User: The target is proline iminopeptidase from the Telluria group.

Target sequence: MDQGITAPLRFGLSERIIQSLTEVFSRFPEVEEVLVHGSRATGGYKPHSDIDLAVIAPAMTEREFSRLWNMLDDLPILFKLDVVLFEQVTRPALKQNIQDKGVPLYRRADLDQPGPGEPGDPGRTGTVR

Starting minibinder: SYSEIEKKIKDHLEKTIPLFKDLKSVFLNKDGTFKEEPDPGDAKILDEEMEKVLKDPEYRKAFLKLKKLVHELSEEEKKKQ

Predicted starting complex, target first:
């Protein structure tokens, strides 16, 4: 009956690591979504496993992707980040794995929405008290 | 090789006490062997290590050396596949 009282971590990563990643992604309007794939998406990861990321960004240029990659590489994250631009993936097995097993880490559409931890307070116009 | 890199990681973790006191348990069992699976508390330890890296230049230097070794381990693991 213990259904996550100790709240399983997303991808075996702390919220601070996830926030560091998503902060970088948010600086690039061309990034529409980022999926975790590989062992951290399926749950078979080891203590040192890579963070495998597929960036969904159809309008992103090579120059912009290089900037994104450099910012991610500079983060104080112990694990190797294996980052691919999804639109440029040509290996069929990798593309299929990302499509079938990829789990959202970041979605640009979610930036303006209340997070799961917010109570959903719609009264920002009626709060003059 | 994979085992040579694991030994370097263990040596670095053990020789960099007290900087890596808590971080050691992310990689190693109490008996000094490498863990096969992560523990639930590991992510909190890693999160706290990010703070130390940001605030302490000596810690950051030791961390970057560890990071390089972890990346080398990843590359060796890929060759086994």
């Amino acid at each position: 009956m213990d259904q996550g009282i100790t709240a399983p971590l997303r991808f075996g990563l702390s919220e601070r690591i996830i926030q560091s990643l998503t902060e970088v992604f948010s600086r690039f309007p061309e990034v529409e979504e980022v999926l975790v794939h590989g062992s951290r998406a399926t749950g078979g990861y080891k203590p040192h496993s890579d963070i495998d990321l597929a960036v969904i960004a159809p309008a992103m240029t090579e120059r912009e992707f290089s900037r994104l990659w450099n910012m991610l590489d500079d983060l104080p994250i112990l694990f190797k980040l294996d980052v691919v631009l999804f639109e440029q993936v040509t290996r069929p097995a990798l593309k299929q794995n990302i499509q079938d097993k990829g789990v959202p880490l970041y979605r640009r559409a979610d930036l303006d929405q209340p997070g799961p931890g917010e109570p959903g307070d719609p009264g920002r116009t009626g709060t003059v008290r | 090789s994979y085992s040579e890199i694991e030994k370097k990681i263990k040596d670095h973790l053990e020789k960099t006490i007290p900087l890596f006191k808590d971080l050691k348990s992310v990689f190693l069992n109490k008996d000094g062997t490498f863990k096969e699976e992560p523990d639930p508390g590991d992510a909190k330890i890693l999160d706290e290590e990010m703070e130390k890296v940001l605030k302490d230049p000596e810690y950051r230097k030791a961390f970057l050396k560890l990071k390089k070794l972890v990346h080398e381990l990843s590359e060796e693991e890929k060759k086994k596949q």

Expert: Every structure and binding outcome here is computed, and none is measured.

User: Is swapping the binder's Phe27 to Tyr likely to make it stickier?

Expert: No, likely far less sticky. Phe27, in helix 2, rests against the target's Leu78, and the mutant has no reliable modelled placement. The added hydroxyl may be hard to accommodate in this greasy contact.

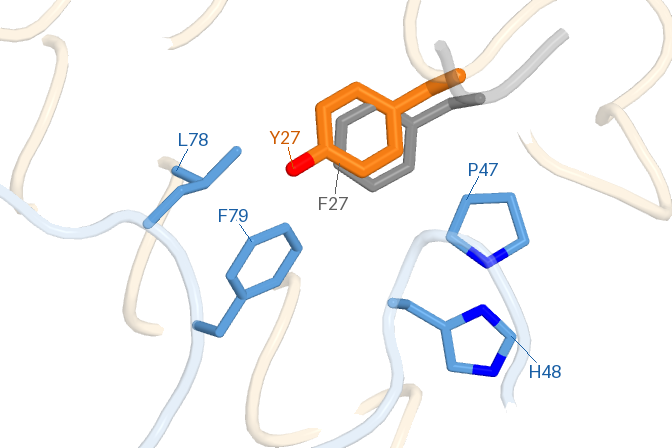
Phe27 to Tyr near the target's Pro47, His48, Leu78 and Phe79, with old side chain gray, new orange and target blue. The close-ups each come from a single predicted structure, whose polar contacts are dashed; a bond that most other predictions lack is treated as absent in the text.

User: Is the mutant with Leu66 to Lys and Lys78 to Phe a poorer binder?

Expert: Yes, predicted to be much poorer, with no convincing docking. In the parent's helix 4, Leu66 touches the target's Leu78, while Lys78 forms salt bridges with its Asp50 and Asp82. Burying a charge or removing those bridges could each be responsible.

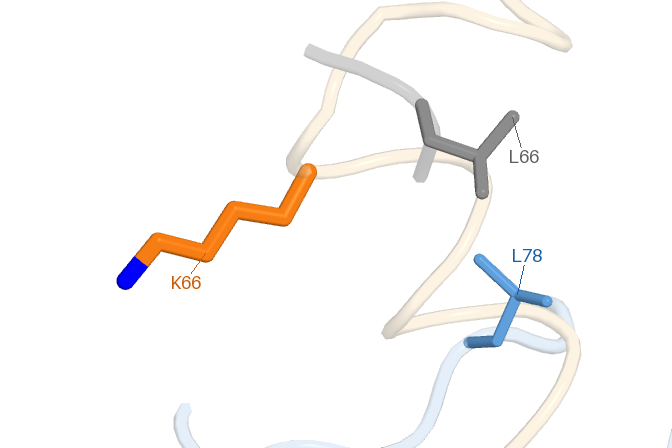
Leu66 to Lys by the target's Leu78, overlaid on the parent's pose.

User: True or false: Ser74 to Asp would favor binding.

Expert: True, as predicted, and this becomes the parent. Ser74, in helix 4, hydrogen-bonds to the target's Asp50. Aspartate bonds to that residue's backbone and nestles against His48, Ser49 and Asp50. The binder's Glu36 also gains a salt bridge to the target's Lys46. Together these may outweigh the like charges and some contacts lost elsewhere.

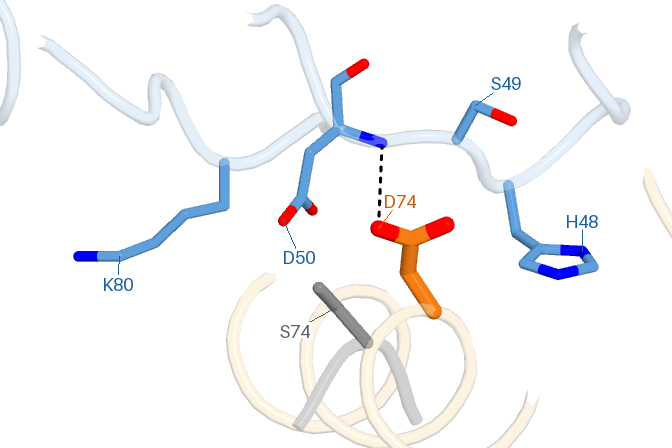
Ser74 to Asp beside the target's His48, Ser49, Asp50 and Lys80.

User: If we make Lys67 to Ile and Lys78 to Tyr, do we lose affinity?

Expert: Yes, predicted affinity falls sharply, and the pose becomes uncertain. Lys67, in helix 4, hydrogen-bonds to the target's Ile77 backbone and lies along its Leu78; the binder's Lys78 pairs with the target's Asp50. Neither replacement has lysine's charged tip, but their effects cannot be separated.

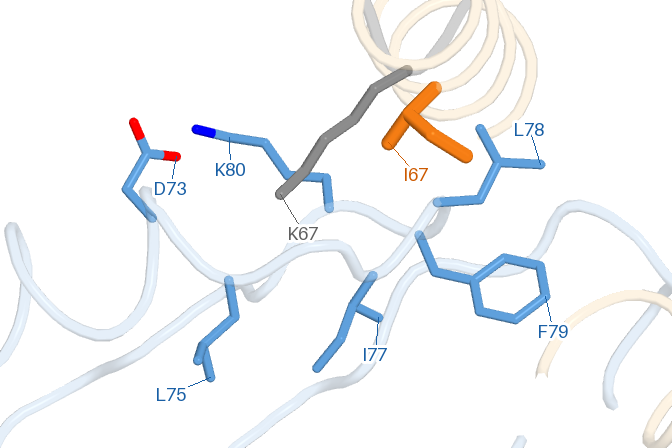
Lys67 to Ile near the target's Asp73, Leu75 and Ile77 through Lys80, overlaid on the parent's pose.

User: Are Thr16 to Ser and Phe20 to Ala likely to make the binder stickier?

Expert: Yes, likely stickier, and both carry forward. Neither loop position holds a steady target contact before or after. Elsewhere, the binder's Pro38, Leu46 and Met50 pick up the target's Lys46, Leu78 and Arg16, respectively. An indirect adjustment is plausible, though neither swap alone can take credit.

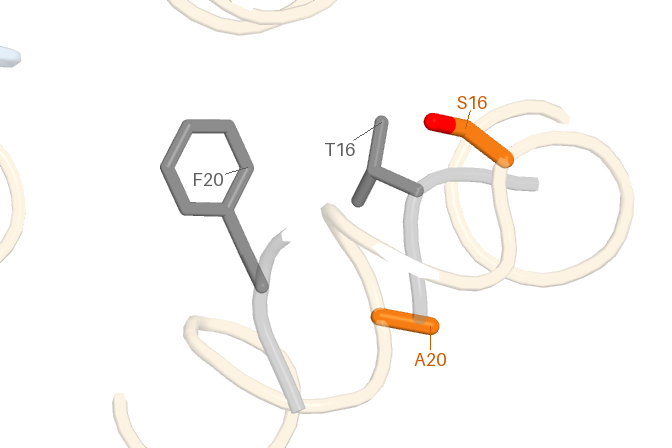
Thr16 to Ser and Phe20 to Ala, with no target residue near enough to draw.

User: Is the Met50 to Ala mutant a poorer binder than the parent?

Expert: Yes, predicted to be poorer. Met50, in helix 3, spans the target's Arg16 and Pro76. Alanine keeps only Pro76, probably being too short to fill the space.

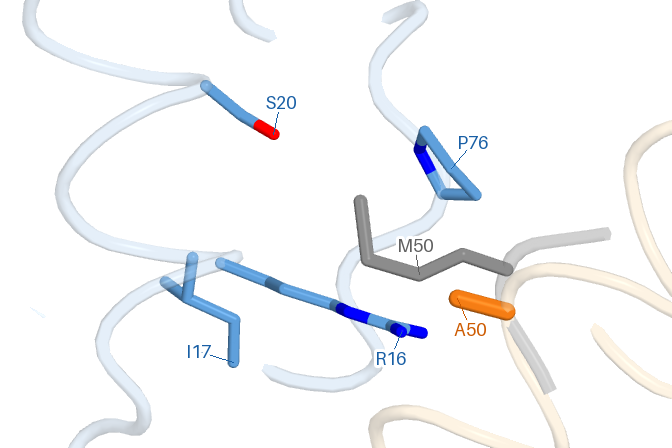
Met50 to Ala among the target's Arg16, Ile17, Ser20 and Pro76.

User: True or false: Arg60 to Lys would favor binding.

Expert: False; predicted binding is about unchanged, and the parent stays. Arg60, in helix 4, only grazes the target's Asp74. Lysine makes no lasting contact but keeps the positive charge, which may be enough.

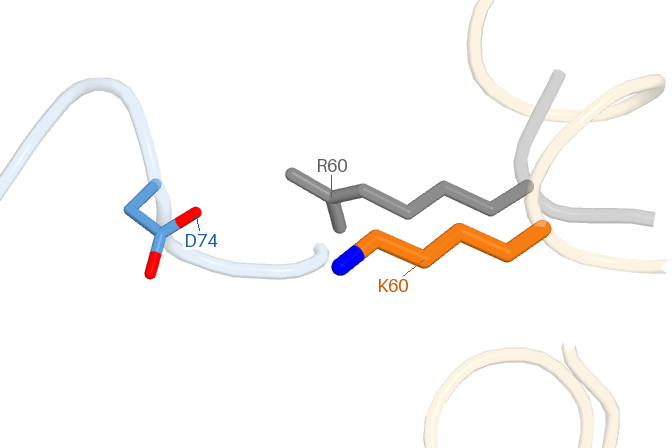
Arg60 to Lys near the target's Asp74.

User: If we make Leu46 to Lys, do we lose affinity?

Expert: Yes, predicted affinity drops steeply, with no dependable placement. Leu46, in helix 3, sits against the target's Leu78 and Phe79. Those nonpolar side chains presumably offer nothing to compensate a buried charge.

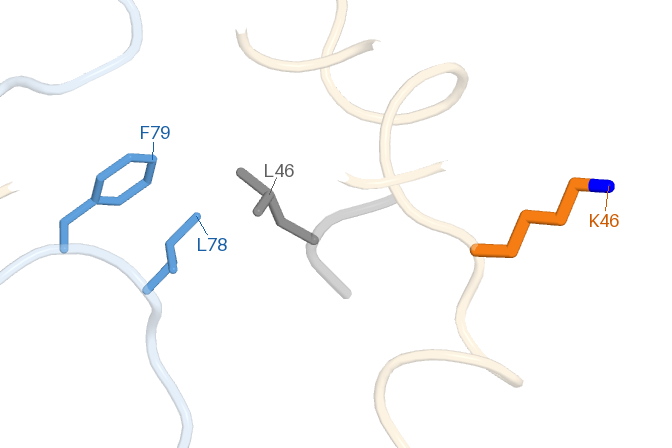
Leu46 to Lys by the target's Leu78 and Phe79, overlaid on the parent's pose.

User: Is Val26 to Phe likely to make the binder stickier?

Expert: No, likely less sticky. Val26, in helix 2, just brushes the target's Pro47, whereas phenylalanine reaches Pro47, Leu78 and Phe79. However, the binder's Phe27 loses the target's Pro47 and His48, so the new ring may crowd its neighbor.

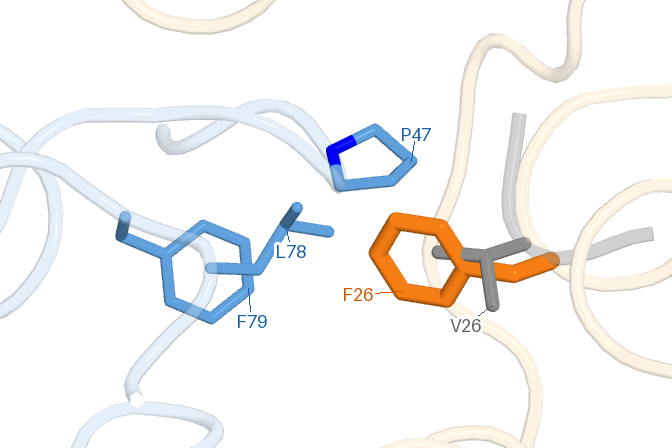
Val26 to Phe near the target's Pro47, Leu78 and Phe79.

User: Is the Lys78 to Leu mutant a poorer binder?

Expert: Yes, poorer in the prediction. The parent's Lys78 forms salt bridges with the target's Asp50 and Asp52, while leucine finds no steady partner. This acidic patch appears to want a positive charge.

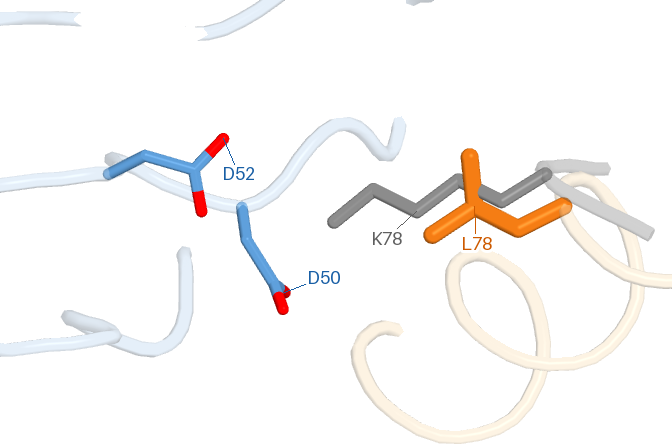
Lys78 to Leu by the target's Asp50 and Asp52.

User: True or false: Arg60 to Tyr with Leu66 to Met would favor binding.

Expert: False; the pair is predicted to disfavor it strongly. Tyrosine gives up the charge and faint contact near the target's Asp74, while methionine still meets the target's Leu78. The binder's Pro38, Leu46 and Met50 lose their recently gained contacts. Either swap could be the cause.

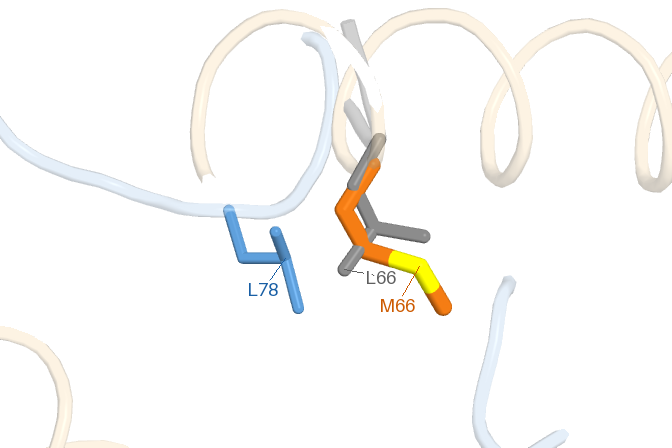
Leu66 to Met against the target's Leu78.

User: If we make Met50 to Tyr, do we lose affinity?

Expert: Yes, predicted affinity falls. Tyrosine keeps the target's Arg16 and Pro76 and adds Ser20 and Ile77, so lost contact here is not the explanation. A rigid, bulky ring may fit less comfortably than flexible methionine.

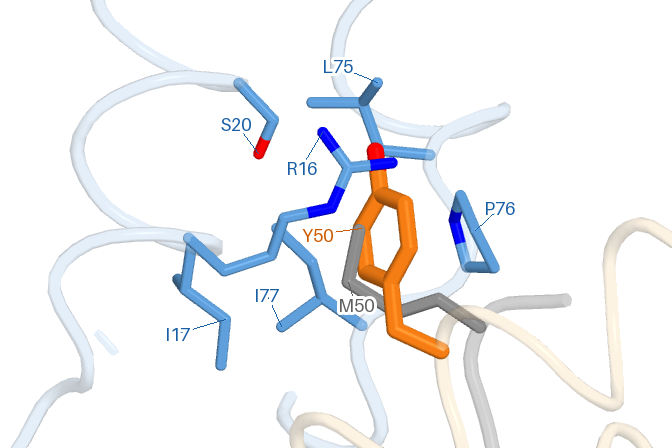
Met50 to Tyr among the target's Arg16, Ile17, Ser20, Leu75, Pro76 and Ile77.

User: Is Met50 to Lys likely to make the binder stickier?

Expert: No, likely much less sticky. Lysine keeps the target's Pro76 and hydrogen-bonds to its Ser20, but loses Arg16, whose positive charge may repel it. Taken with alanine and tyrosine, this suggests a site suited to a medium-sized, uncharged chain.

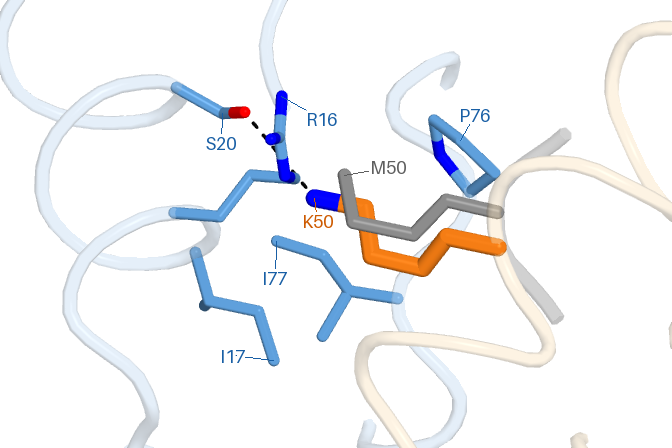
Met50 to Lys among the target's Arg16, Ile17, Ser20, Pro76 and Ile77.

User: Is the Asp47 to Tyr mutant a poorer binder?

Expert: Yes, predicted to be far poorer, with no trustworthy pose. Asp47, in helix 3, hydrogen-bonds to the target's Ser14 and makes a backbone hydrogen bond with its Arg16. A large neutral ring probably cannot reproduce that compact polar fit.

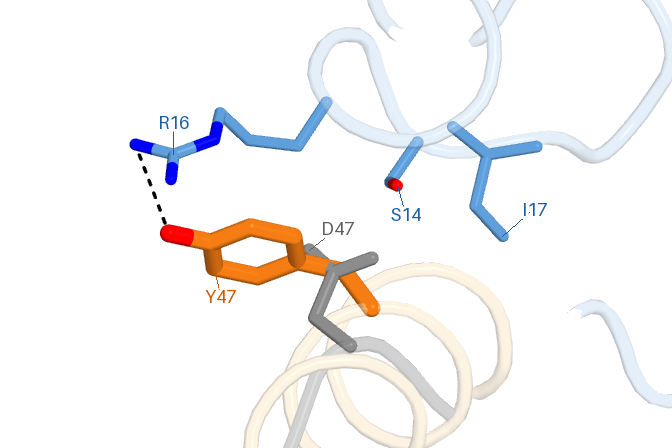
Asp47 to Tyr by the target's Ser14, Arg16 and Ile17, overlaid on the parent's pose.

User: True or false: Glu36 to Gln with Glu77 to Lys would favor binding.

Expert: False; predicted binding suffers badly, and the docking is unresolved. The binder's loop residue Glu36 pairs with the target's Lys46, while Glu77, in helix 4, skims that lysine and His48. Both swaps make the binder more positive near Lys46, a plausible shared cause.

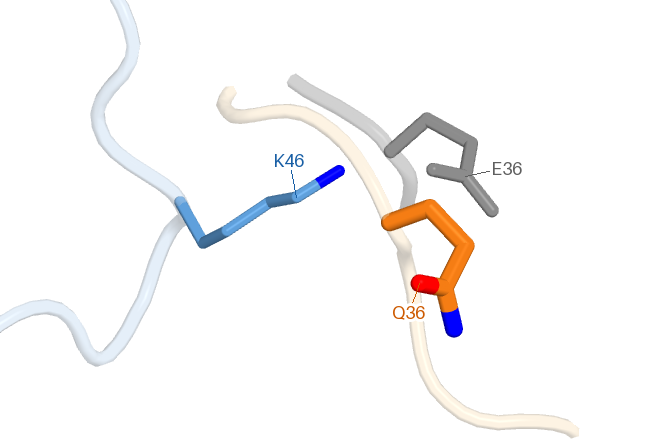
Glu36 to Gln near the target's Lys46, overlaid on the parent's pose.

User: If we make Ala62 to Glu, do we lose affinity?

Expert: No, we are predicted to gain it, and this is the new parent. Neither side chain at this helix 4 position steadily contacts the target, and the binder's Asp74 loses touch with the target's His48. The contacts do not explain the gain.

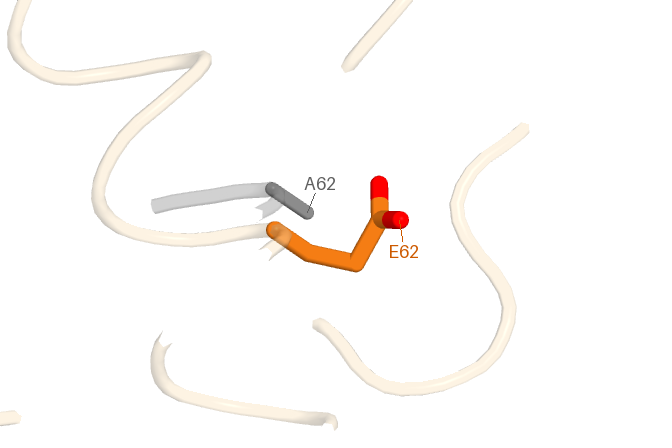
Ala62 to Glu, with no target residue near enough to draw.

User: Is Arg60 to Val likely to make the binder stickier?

Expert: No, likely far less sticky. In this parent, Arg60 forms a salt bridge with the target's Asp74, and valine has no stable contact. Since lysine is tolerated in the earlier parent, while the valine and tyrosine-containing mutants fare badly, positive charge seems to matter here.

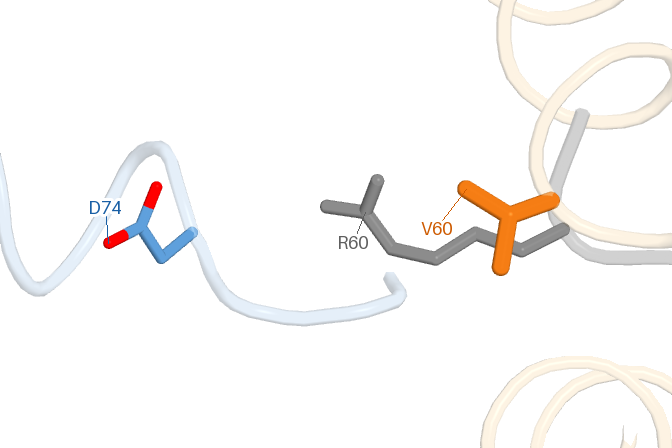
Arg60 to Val near the target's Asp74.

User: Is the Phe63 to Leu mutant a poorer binder?

Expert: Yes, predicted to be much poorer. Phe63, in helix 4, covers the target's Pro76, Ile77 and Leu78; leucine reaches only Leu78. The broad ring is probably needed to span this loop.

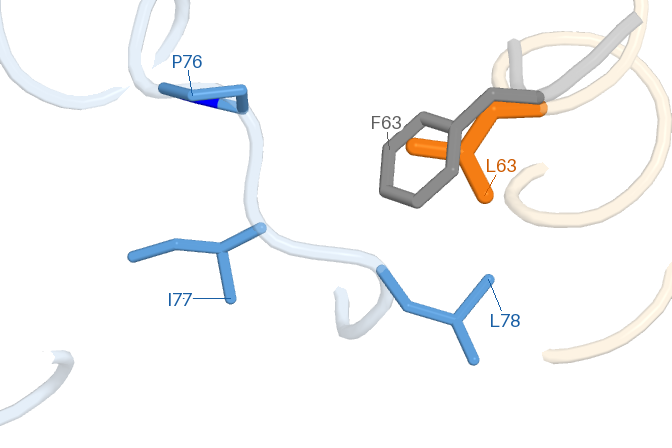
Phe63 to Leu against the target's Pro76, Ile77 and Leu78.

User: Which design is best overall?

Expert: The one carrying Ser74 to Asp, Thr16 to Ser, Phe20 to Ala and Ala62 to Glu. It is predicted to bind far better than the start, with a confidently modelled interface.

Final sequence: SYSEIEKKIKDHLEKSIPLAKDLKSVFLNKDGTFKEEPDPGDAKILDEEMEKVLKDPEYRKEFLKLKKLVHELDEEEKKKQ

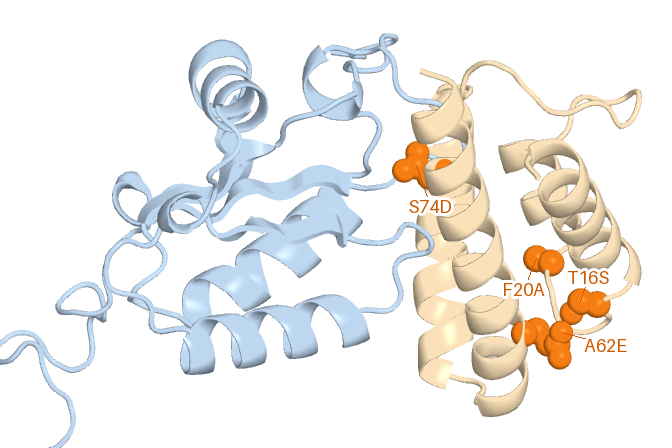
The final complex, with target pale blue, binder pale orange and side chains changed from the start as orange spheres.

User: What does this target want from a binder?

Expert: The predictions favor a fitted nonpolar surface over the target's loop from Pro76 to Phe79. The binder supplies phenylalanines at 27 and 63, leucine at 46 and methionine at 50. Its Leu66 and Lys67 also meet this loop, though each is changed only in paired swaps.

Around that core, they favor positive charges at binder positions 60 and 78, facing the target's Asp74 and its Asp50 and Asp52, respectively. Aspartate suits position 47 beside the target's Ser14 and Arg16, and position 74 beside its Ser49 and Asp50. Acidic residues near the target's Lys46 look useful too, and swaps away from the interface can help.

They disfavor adding charge or a hydroxyl to the core, shrinking its side chains, removing the surrounding salt bridges, and adding bulky rings at 26, 47 or 50. Touching more of the target does not by itself improve predicted binding.